User: How does a small protein grip a site where greasy helical surfaces adjoin a loop with polar side chains? Covering nonpolar surface is favorable, but any polar group pulled out of water needs a new partner. My target is a HEPN domain-containing protein from Paenibacillus, and the design is a 63-residue minibinder.

Target sequence: MSKIANIITAEERTMIRDYILLPHLQSMVQKSLDDIEYSTNILKRLYLMAGQRILDQIIKDSRNLKRELKQRDIRILEIKYEDFVINHHYHCRGYQDVFGITRDAMKSEISLKLSQYISELARYLKGQL

Starting binder: MTEKEREEYEKKARKKIKEAKKKGDTRKALEIVLAYAAEEAKNSGNLLYYGLAKLFKKLAEEQ

Computed backbone of the complex, before any changes:
């Protein structure tokens, strides 16, 4: 009976994927902000303000996902690297399963997620104008 | 774009910005600054930088 109760939903699978990806995106954005800070670009302060807002939103979303997954009794256990695939083992309500993603797919998902955060910032900025 | 071509583009952009500011043409100065920043960000390999540069350039064009 417990095996059936631990089948994750499509929504939960999306939450696991995002939770795995957001720490990588956060690190990438933080490094990007550091690079911009030491640049000589004349719009440096504008880009730092905008990038910091994106970073703050990523951190907020990661915290919310961690809380939501915990409420659903979903935990990331370990990561195994096998050739081109990164396998994330997770526990869900008494069962273990695997979320596998290739390195190339992870890179693509991170880039897509960044574009989404930039688009959300764009909509926010247009609302302020 | 080669490193030398980028440096020449930068030098010309800075000169045009200075000229626009002297004439009090703040709109033109802003347009030149955003175009230069977008090109610099494109060449940096920094995805956040390039994404933000494109965003601000597009917002300015839509004004």
């Amino acid at each position: 009976m417990s095996k059936i109760a631990n089948i994750i939903t499509a929504e939960e699978r999306t939450m696991i994927r995002d939770y795995i990806l957001l720490p990588h995106l956060q690190s990438m954005v933080q490094k990007s902000l550091d690079d911009i800070e030491y640049s000589t670009n004349i719009l440096k302060r504008l880009y730092l303000m905008a990038g910091q807002r994106i970073l703050d939103q990523i951190i907020k979303d990661s915290r919310n996902l961690k809380r939501e997954l915990k409420q659903r009794d979903i935990r990331i256990l370990e990561i195994k690297y096998e050739d081109f695939v990164i396998n994330h083992h997770y526990h869900c309500r008494g069962y273990q399963d695997v979320f596998g993603i290739t390195r190339d797919a992870m890179k693509s998902e991170i880039s897509l997620k960044l574009s989404q955060y930039i688009s959300e910032l764009a909509r926010y900025l247009k609302g302020q104008l | 774009m080669t490193e030398k071509e980028r440096e020449e583009y930068e030098k010309k952009a800075r000169k045009k910005i200075k000229e626009a500011k002297k004439k009090g043409d703040t709109r033109k100065a802003l347009e030149i600054v955003l175009a230069y920043a977008a090109e610099e960000a494109k060449n940096s390999g920094n995805l956040l930088y390039y994404g933000l540069a494109k965003l601000f350039k597009k917002l300015a064009e839509e004004q």

Reply: It has to match both the shape and the chemistry of that surface. All structures and binding effects discussed here are computed, not measured. The starting binder has no reliably predicted position on the target.

User: What happens if binder Leu55, in helix 3, goes to Asp?

Reply: Leu55 to Asp is predicted to impair binding. Neither version has a dependable pose, so contacts cannot explain why. Aspartate replaces a nonpolar side chain with a charge and is a poorer helix former, either of which could matter.

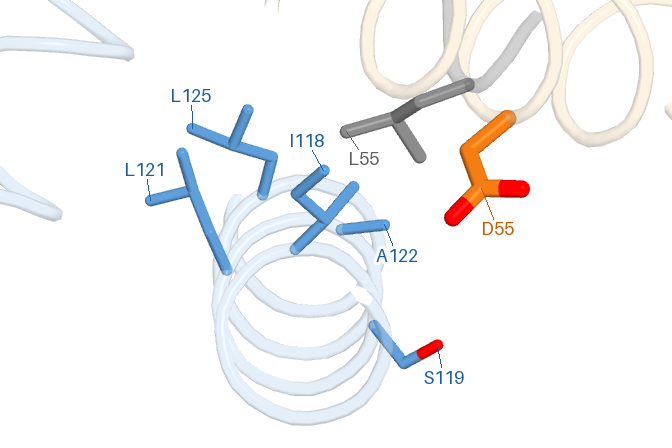
Binder Leu55 to Asp, with the old side chain gray, the new one orange, and target Ile118, Leu121, Ala122 and Leu125 blue. Here and below, any dashes link polar atoms that lie close in one sampled model; the discussion ignores those that don't recur across predictions.

User: And Ala53 to Asp, in the same helix?

Reply: This is a predicted loss too. The binder's placement stays uncertain, though trading helix-friendly alanine for aspartate may strain the fold.

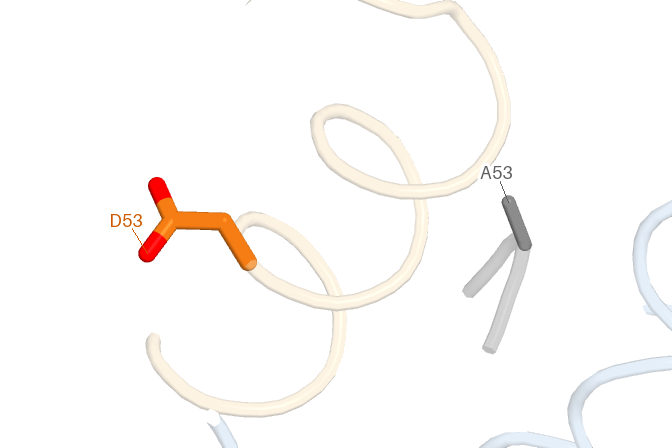
Binder Ala53 to Asp, with the old binder overlaid on the new pose and no target residue near enough to draw.

User: What about Phe56 to Trp, also in helix 3?

Reply: Predicted binding is reduced. The side chain stays aromatic but grows, and without a trustworthy pose there is no telling whether bulk is the cause.

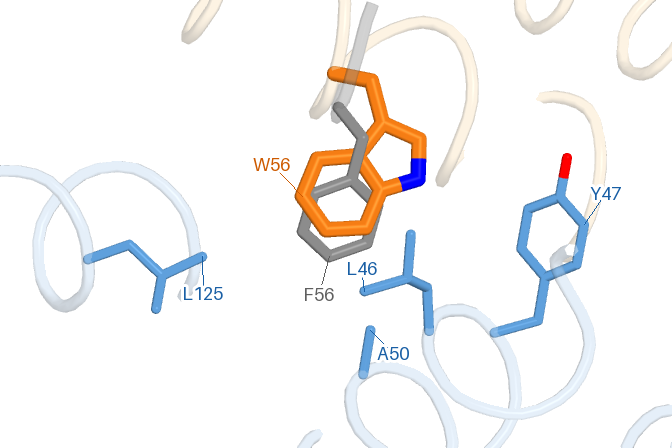
Binder Phe56 to Trp beside target Leu46, Tyr47, Ala50 and Leu125.

User: Suppose Glu40 to Phe in helix 2 comes with Phe56 to Arg.

Reply: The predicted effect is negative. One position swaps a charge for a ring and the other does the reverse. No clear binding mode emerges, and the two effects cannot be separated.

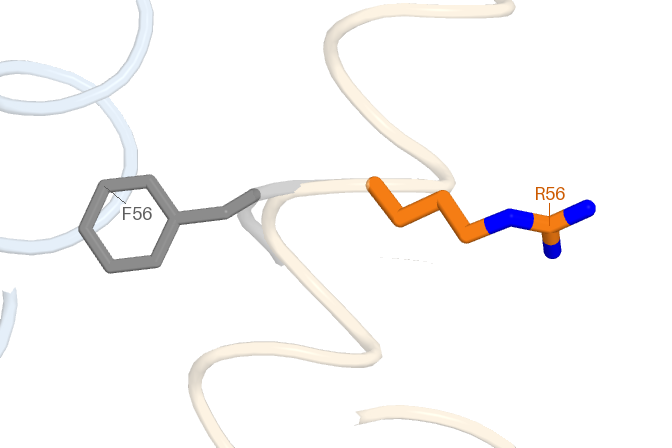
Binder Phe56 to Arg, with the old binder superimposed on the new pose and no target residue in drawing range.

User: How about Leu52 to Ala with Phe56 to Tyr, both in helix 3?

Reply: Together they are predicted to impair binding. Trimming leucine and adding a hydroxyl both make the helix less hydrophobic, a possible cause that the uncertain pose cannot confirm.

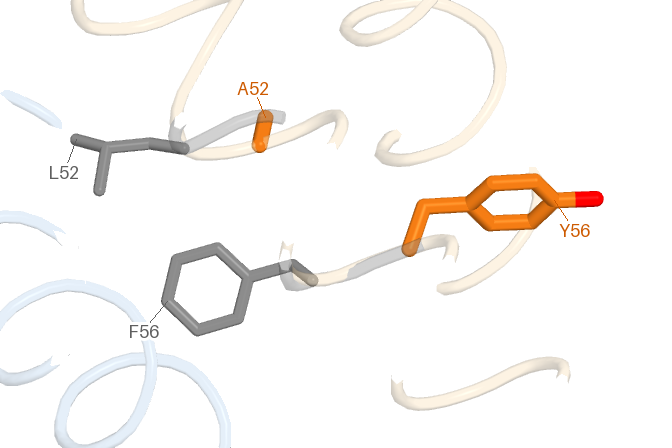
Binder Leu52 to Ala and Phe56 to Tyr, with the old binder overlaid on the new pose and no target residue close enough to show.

User: And Asn46 to Ala, in the loop before helix 3, with Phe56 to Leu?

Reply: That pair gives a predicted loss. It removes a hydrogen-bonding amide and an aromatic ring, but there are no reliable contacts to say which matters.

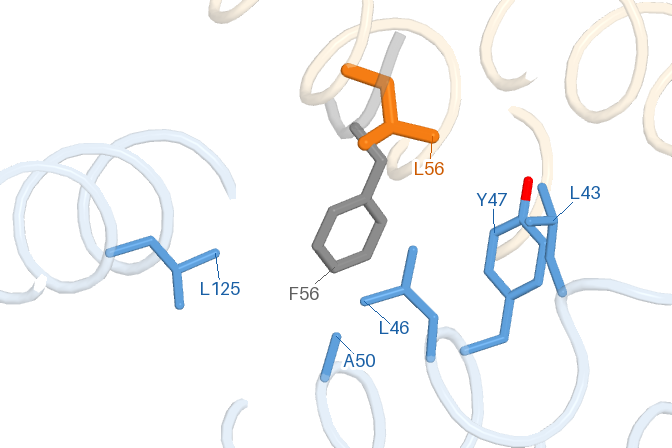
Binder Phe56 to Leu near target Leu43, Leu46, Tyr47, Ala50 and Leu125.

User: What does Leu48 to Met do, early in helix 3?

Reply: It reduces predicted binding. Methionine is also nonpolar, though unbranched and more flexible. With the placement unresolved, the reason stays open. The starting sequence remains the best design so far.

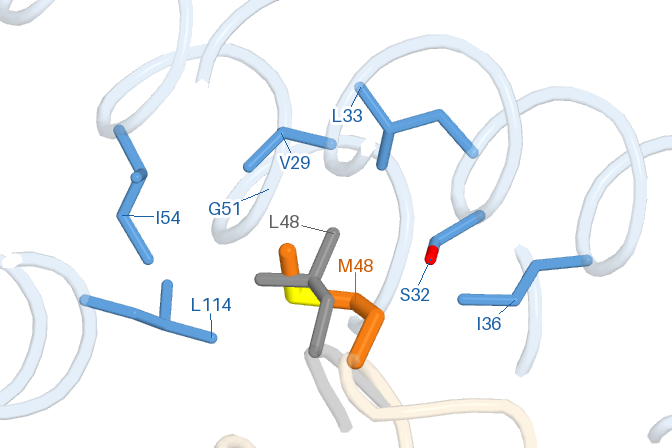
Binder Leu48 to Met among target residues including Val29, Ser32, Leu33 and Ile36.

User: Next door, what about Leu47 to Pro?

Reply: Predicted binding is about unchanged. This variant does take a defined pose, with Pro47 against target Leu114. Proline is often tolerated at the start of a helix, which may apply here. The change is not kept.

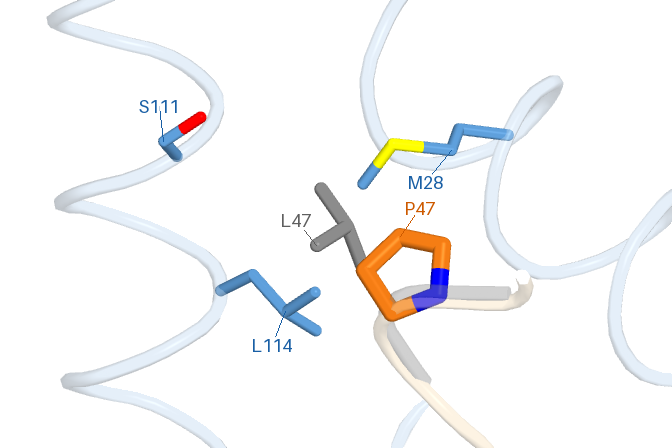
Binder Leu47 to Pro with target Met28, Ser111 and Leu114.

User: What comes of Glu7 to Ala in helix 1 plus Tyr49 to Leu in helix 3?

Reply: The modelled interface improves. Where the starting binder has no settled position, this one rests Leu49 against target Ile36 and Tyr47, while Ala7 makes no lasting contact. A compact nonpolar side chain plausibly fits that patch better than tyrosine, but alanine could also help by stabilizing helix 1, so neither gets sole credit. Both changes carry forward.

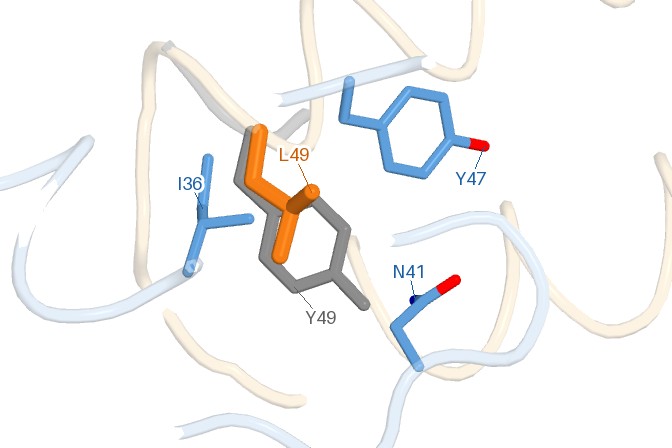
Binder Tyr49 to Leu with target Ile36, Asn41 and Tyr47.

User: On that background, how does Leu34 to Phe in helix 2 fare?

Reply: It is predicted to improve binding. Leu34 touches target Leu43, whereas Phe34 reaches both Leu43 and Leu46. The larger ring probably covers more of this greasy surface, and it joins the best design so far.

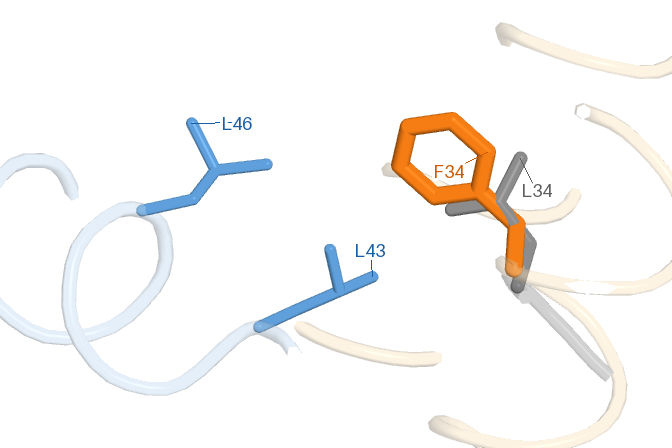
Binder Leu34 to Phe beside target Leu43 and Leu46.

User: And Ala37 to Asp, a turn further along helix 2?

Reply: This round brings a predicted gain. Ala37 lies against target Leu43 and has a backbone-mediated hydrogen bond with target Asn41. Asp37 instead hydrogen-bonds to target Asn41 and Tyr47 and leans on that tyrosine, which binder Phe34 now touches too. A carboxylate accepts hydrogen bonds from amides and hydroxyls, which may repay the cost of taking it out of water. Asp37 is kept.

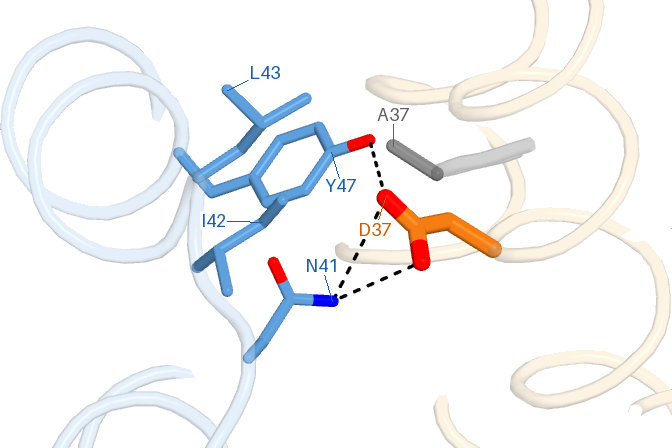
Binder Ala37 to Asp with target Asn41, Ile42, Leu43 and Tyr47.

User: What if Phe34 now goes to Lys?

Reply: The modelled interface deteriorates sharply. Lys34 still meets target Leu43 but lacks the ring's contacts with Leu46 and Tyr47. Elsewhere, binder Arg14 and Val33 pick up target Ile42, and binder Tyr36 hydrogen-bonds to target Thr40, without making up the difference. The likely problem is a charged, flexible chain on a nonpolar patch. Phe34 stays.

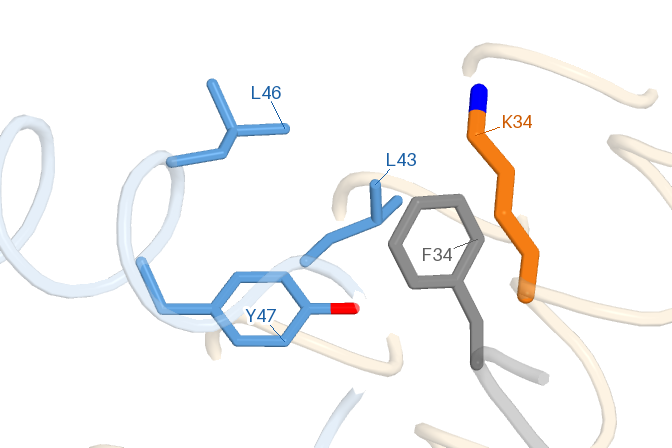
Binder Phe34 to Lys with target Leu43, Leu46 and Tyr47.

User: How about Arg14 to Tyr in helix 1?

Reply: The predicted effect is roughly neutral. Neither side chain holds a consistent contact with the target in this round, which may be why the swap matters little. Arg14 is retained.

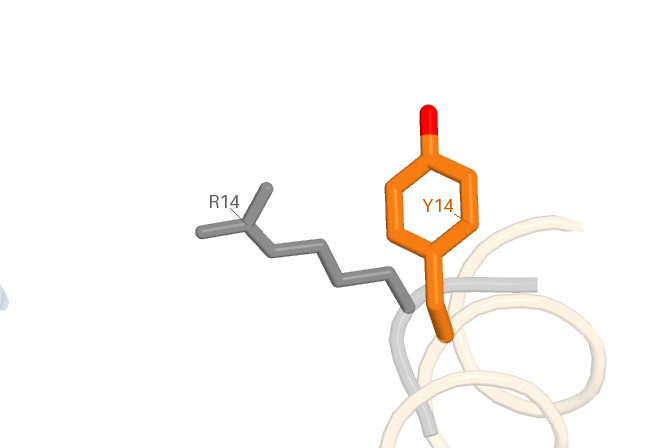
Binder Arg14 to Tyr, with no target residue near enough to draw.

User: And Leu59 to Met, late in helix 3?

Reply: Predicted binding is essentially unchanged. Leu59 contacts target Leu125 and Lys126, while Met59 keeps only Leu125. Either nonpolar chain seems adequate to cover that leucine, and the best design so far keeps Leu59.

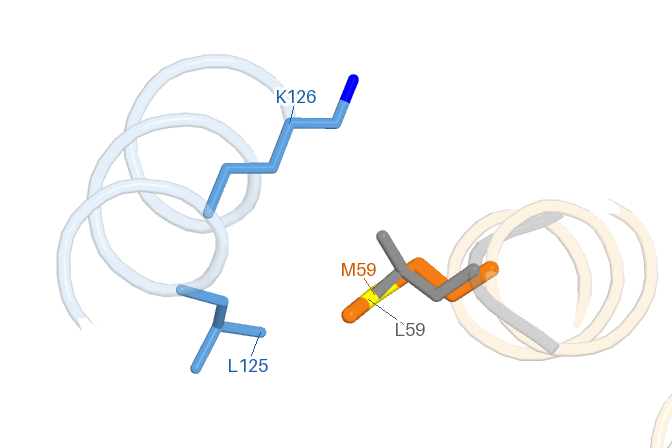
Binder Leu59 to Met beside target Leu125 and Lys126.

User: What does Leu47 to Gln do at the start of that helix?

Reply: There is no clear predicted gain or loss. Leu47 only grazes target Met28, Ser32, Ser111 and Leu114. Gln47 settles against Met28 and hydrogen-bonds to Ser111, but that bond may merely replace one with water. Leu47 remains.

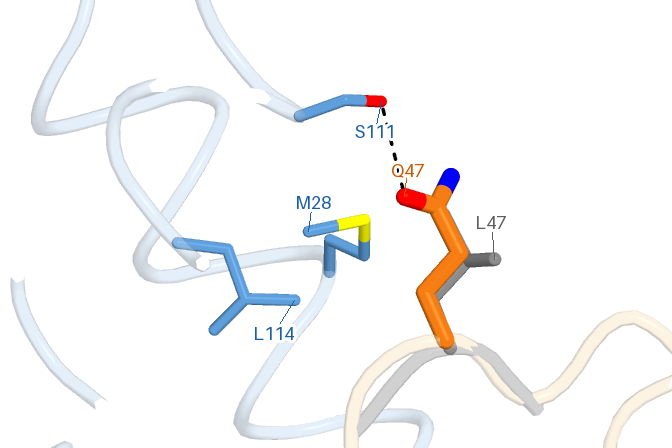
Binder Leu47 to Gln with target Met28, Ser111 and Leu114.

User: What about Leu48 to Arg together with Leu52 to Val, in helix 3?

Reply: The result is a large predicted loss. Beforehand, Leu48 nestles against target Ser32, Leu33 and Gly51, and Leu52 against target Tyr47 and Ala50. Afterward, the binder can no longer be placed reliably. Arginine may force a charge into a mostly nonpolar space, and valine may be too short, but their shares are unknown. Both changes are dropped.

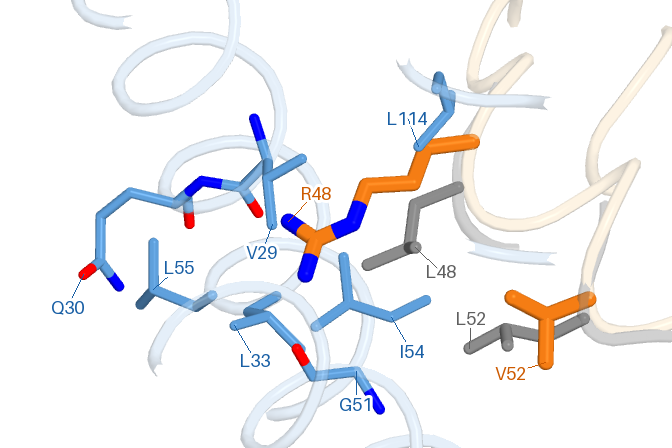
Binder Leu48 to Arg and Leu52 to Val, overlaid on the earlier design's pose, with target residues including Val29, Leu33, Gly51 and Ile54.

User: And Ala53 to Val, in the middle of helix 3?

Reply: Predicted binding is improved, and the change is kept. Both side chains touch target Tyr47, so the local contact alone does not explain it. Elsewhere, binder Glu10 now meets target Thr40, binder Val33 meets target Ile42, and binder Tyr36 hydrogen-bonds to Thr40. Meanwhile, binder Phe34 loses target Leu46 and Tyr47, and binder Asp37 loses its hydrogen bond to target Asn41. Valine's extra bulk may shift how the binder sits against the target loop.

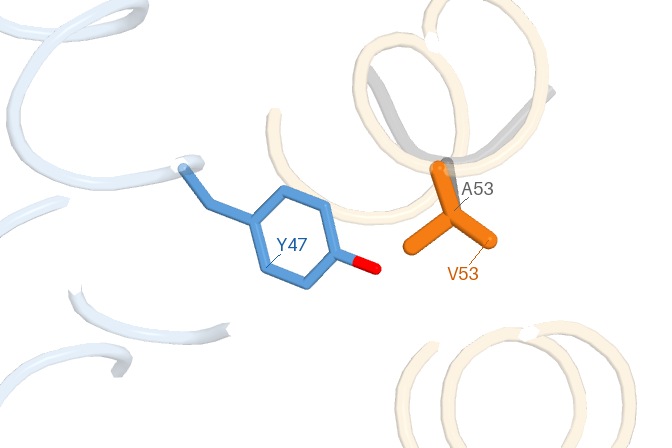
Binder Ala53 to Val beside target Tyr47.

User: Which design comes out best overall?

Reply: The one combining Glu7 to Ala, Leu34 to Phe, Ala37 to Asp, Tyr49 to Leu and Ala53 to Val. Its predicted binding is greatly improved over the start, and its interface is modelled with confidence.

Final binder: MTEKERAEYEKKARKKIKEAKKKGDTRKALEIVFAYDAEEAKNSGNLLLYGLVKLFKKLAEEQ

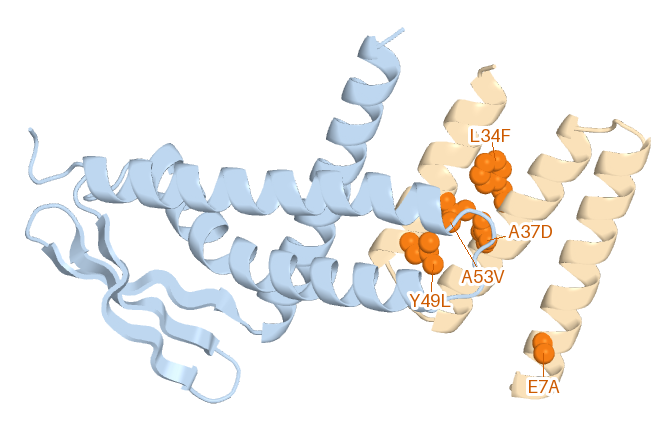
The whole final complex, with the target pale blue, the binder pale orange and side chains that differ from the start as orange spheres.

User: So what does this target want from a binder?

Reply: The predictions favor a continuous nonpolar face on binder helix 3. Leu48 covers target Ser32 and Leu33, while Leu49, Leu52, Val53 and Phe56 gather around target Tyr47. Further along, binder Leu55 meets target Ile118, Leu121 and Ala122, and binder Phe56 and Leu59 share target Leu125. On helix 2, binder Val33 and Phe34 cover target Leu43, with phenylalanine preferred to leucine at position 34.

They also favor polar groups where partners are available. Binder Asp37 hydrogen-bonds to target Tyr47 and the backbone of target Ile42 and Leu43, which suggests a short acceptor suits that spot. Binder Tyr36 and Arg14 hydrogen-bond to target Thr40, binder Asn46 does so to target Ser32, and binder Glu62 forms a salt bridge with target Lys126, though no round isolates the value of those bonds. Binder Lys58 sits near that same lysine, a possible repulsion that is untested.

The predictions argue against lysine at binder position 34 and against pairing arginine at 48 with valine at 52. Aspartate at 53 or 55, methionine at 48 and tryptophan at 56 are also disfavored, although only on a background with no settled pose. Overall, they favor well-fitted nonpolar side chains over the target's helices, with charge placed where the target can answer it.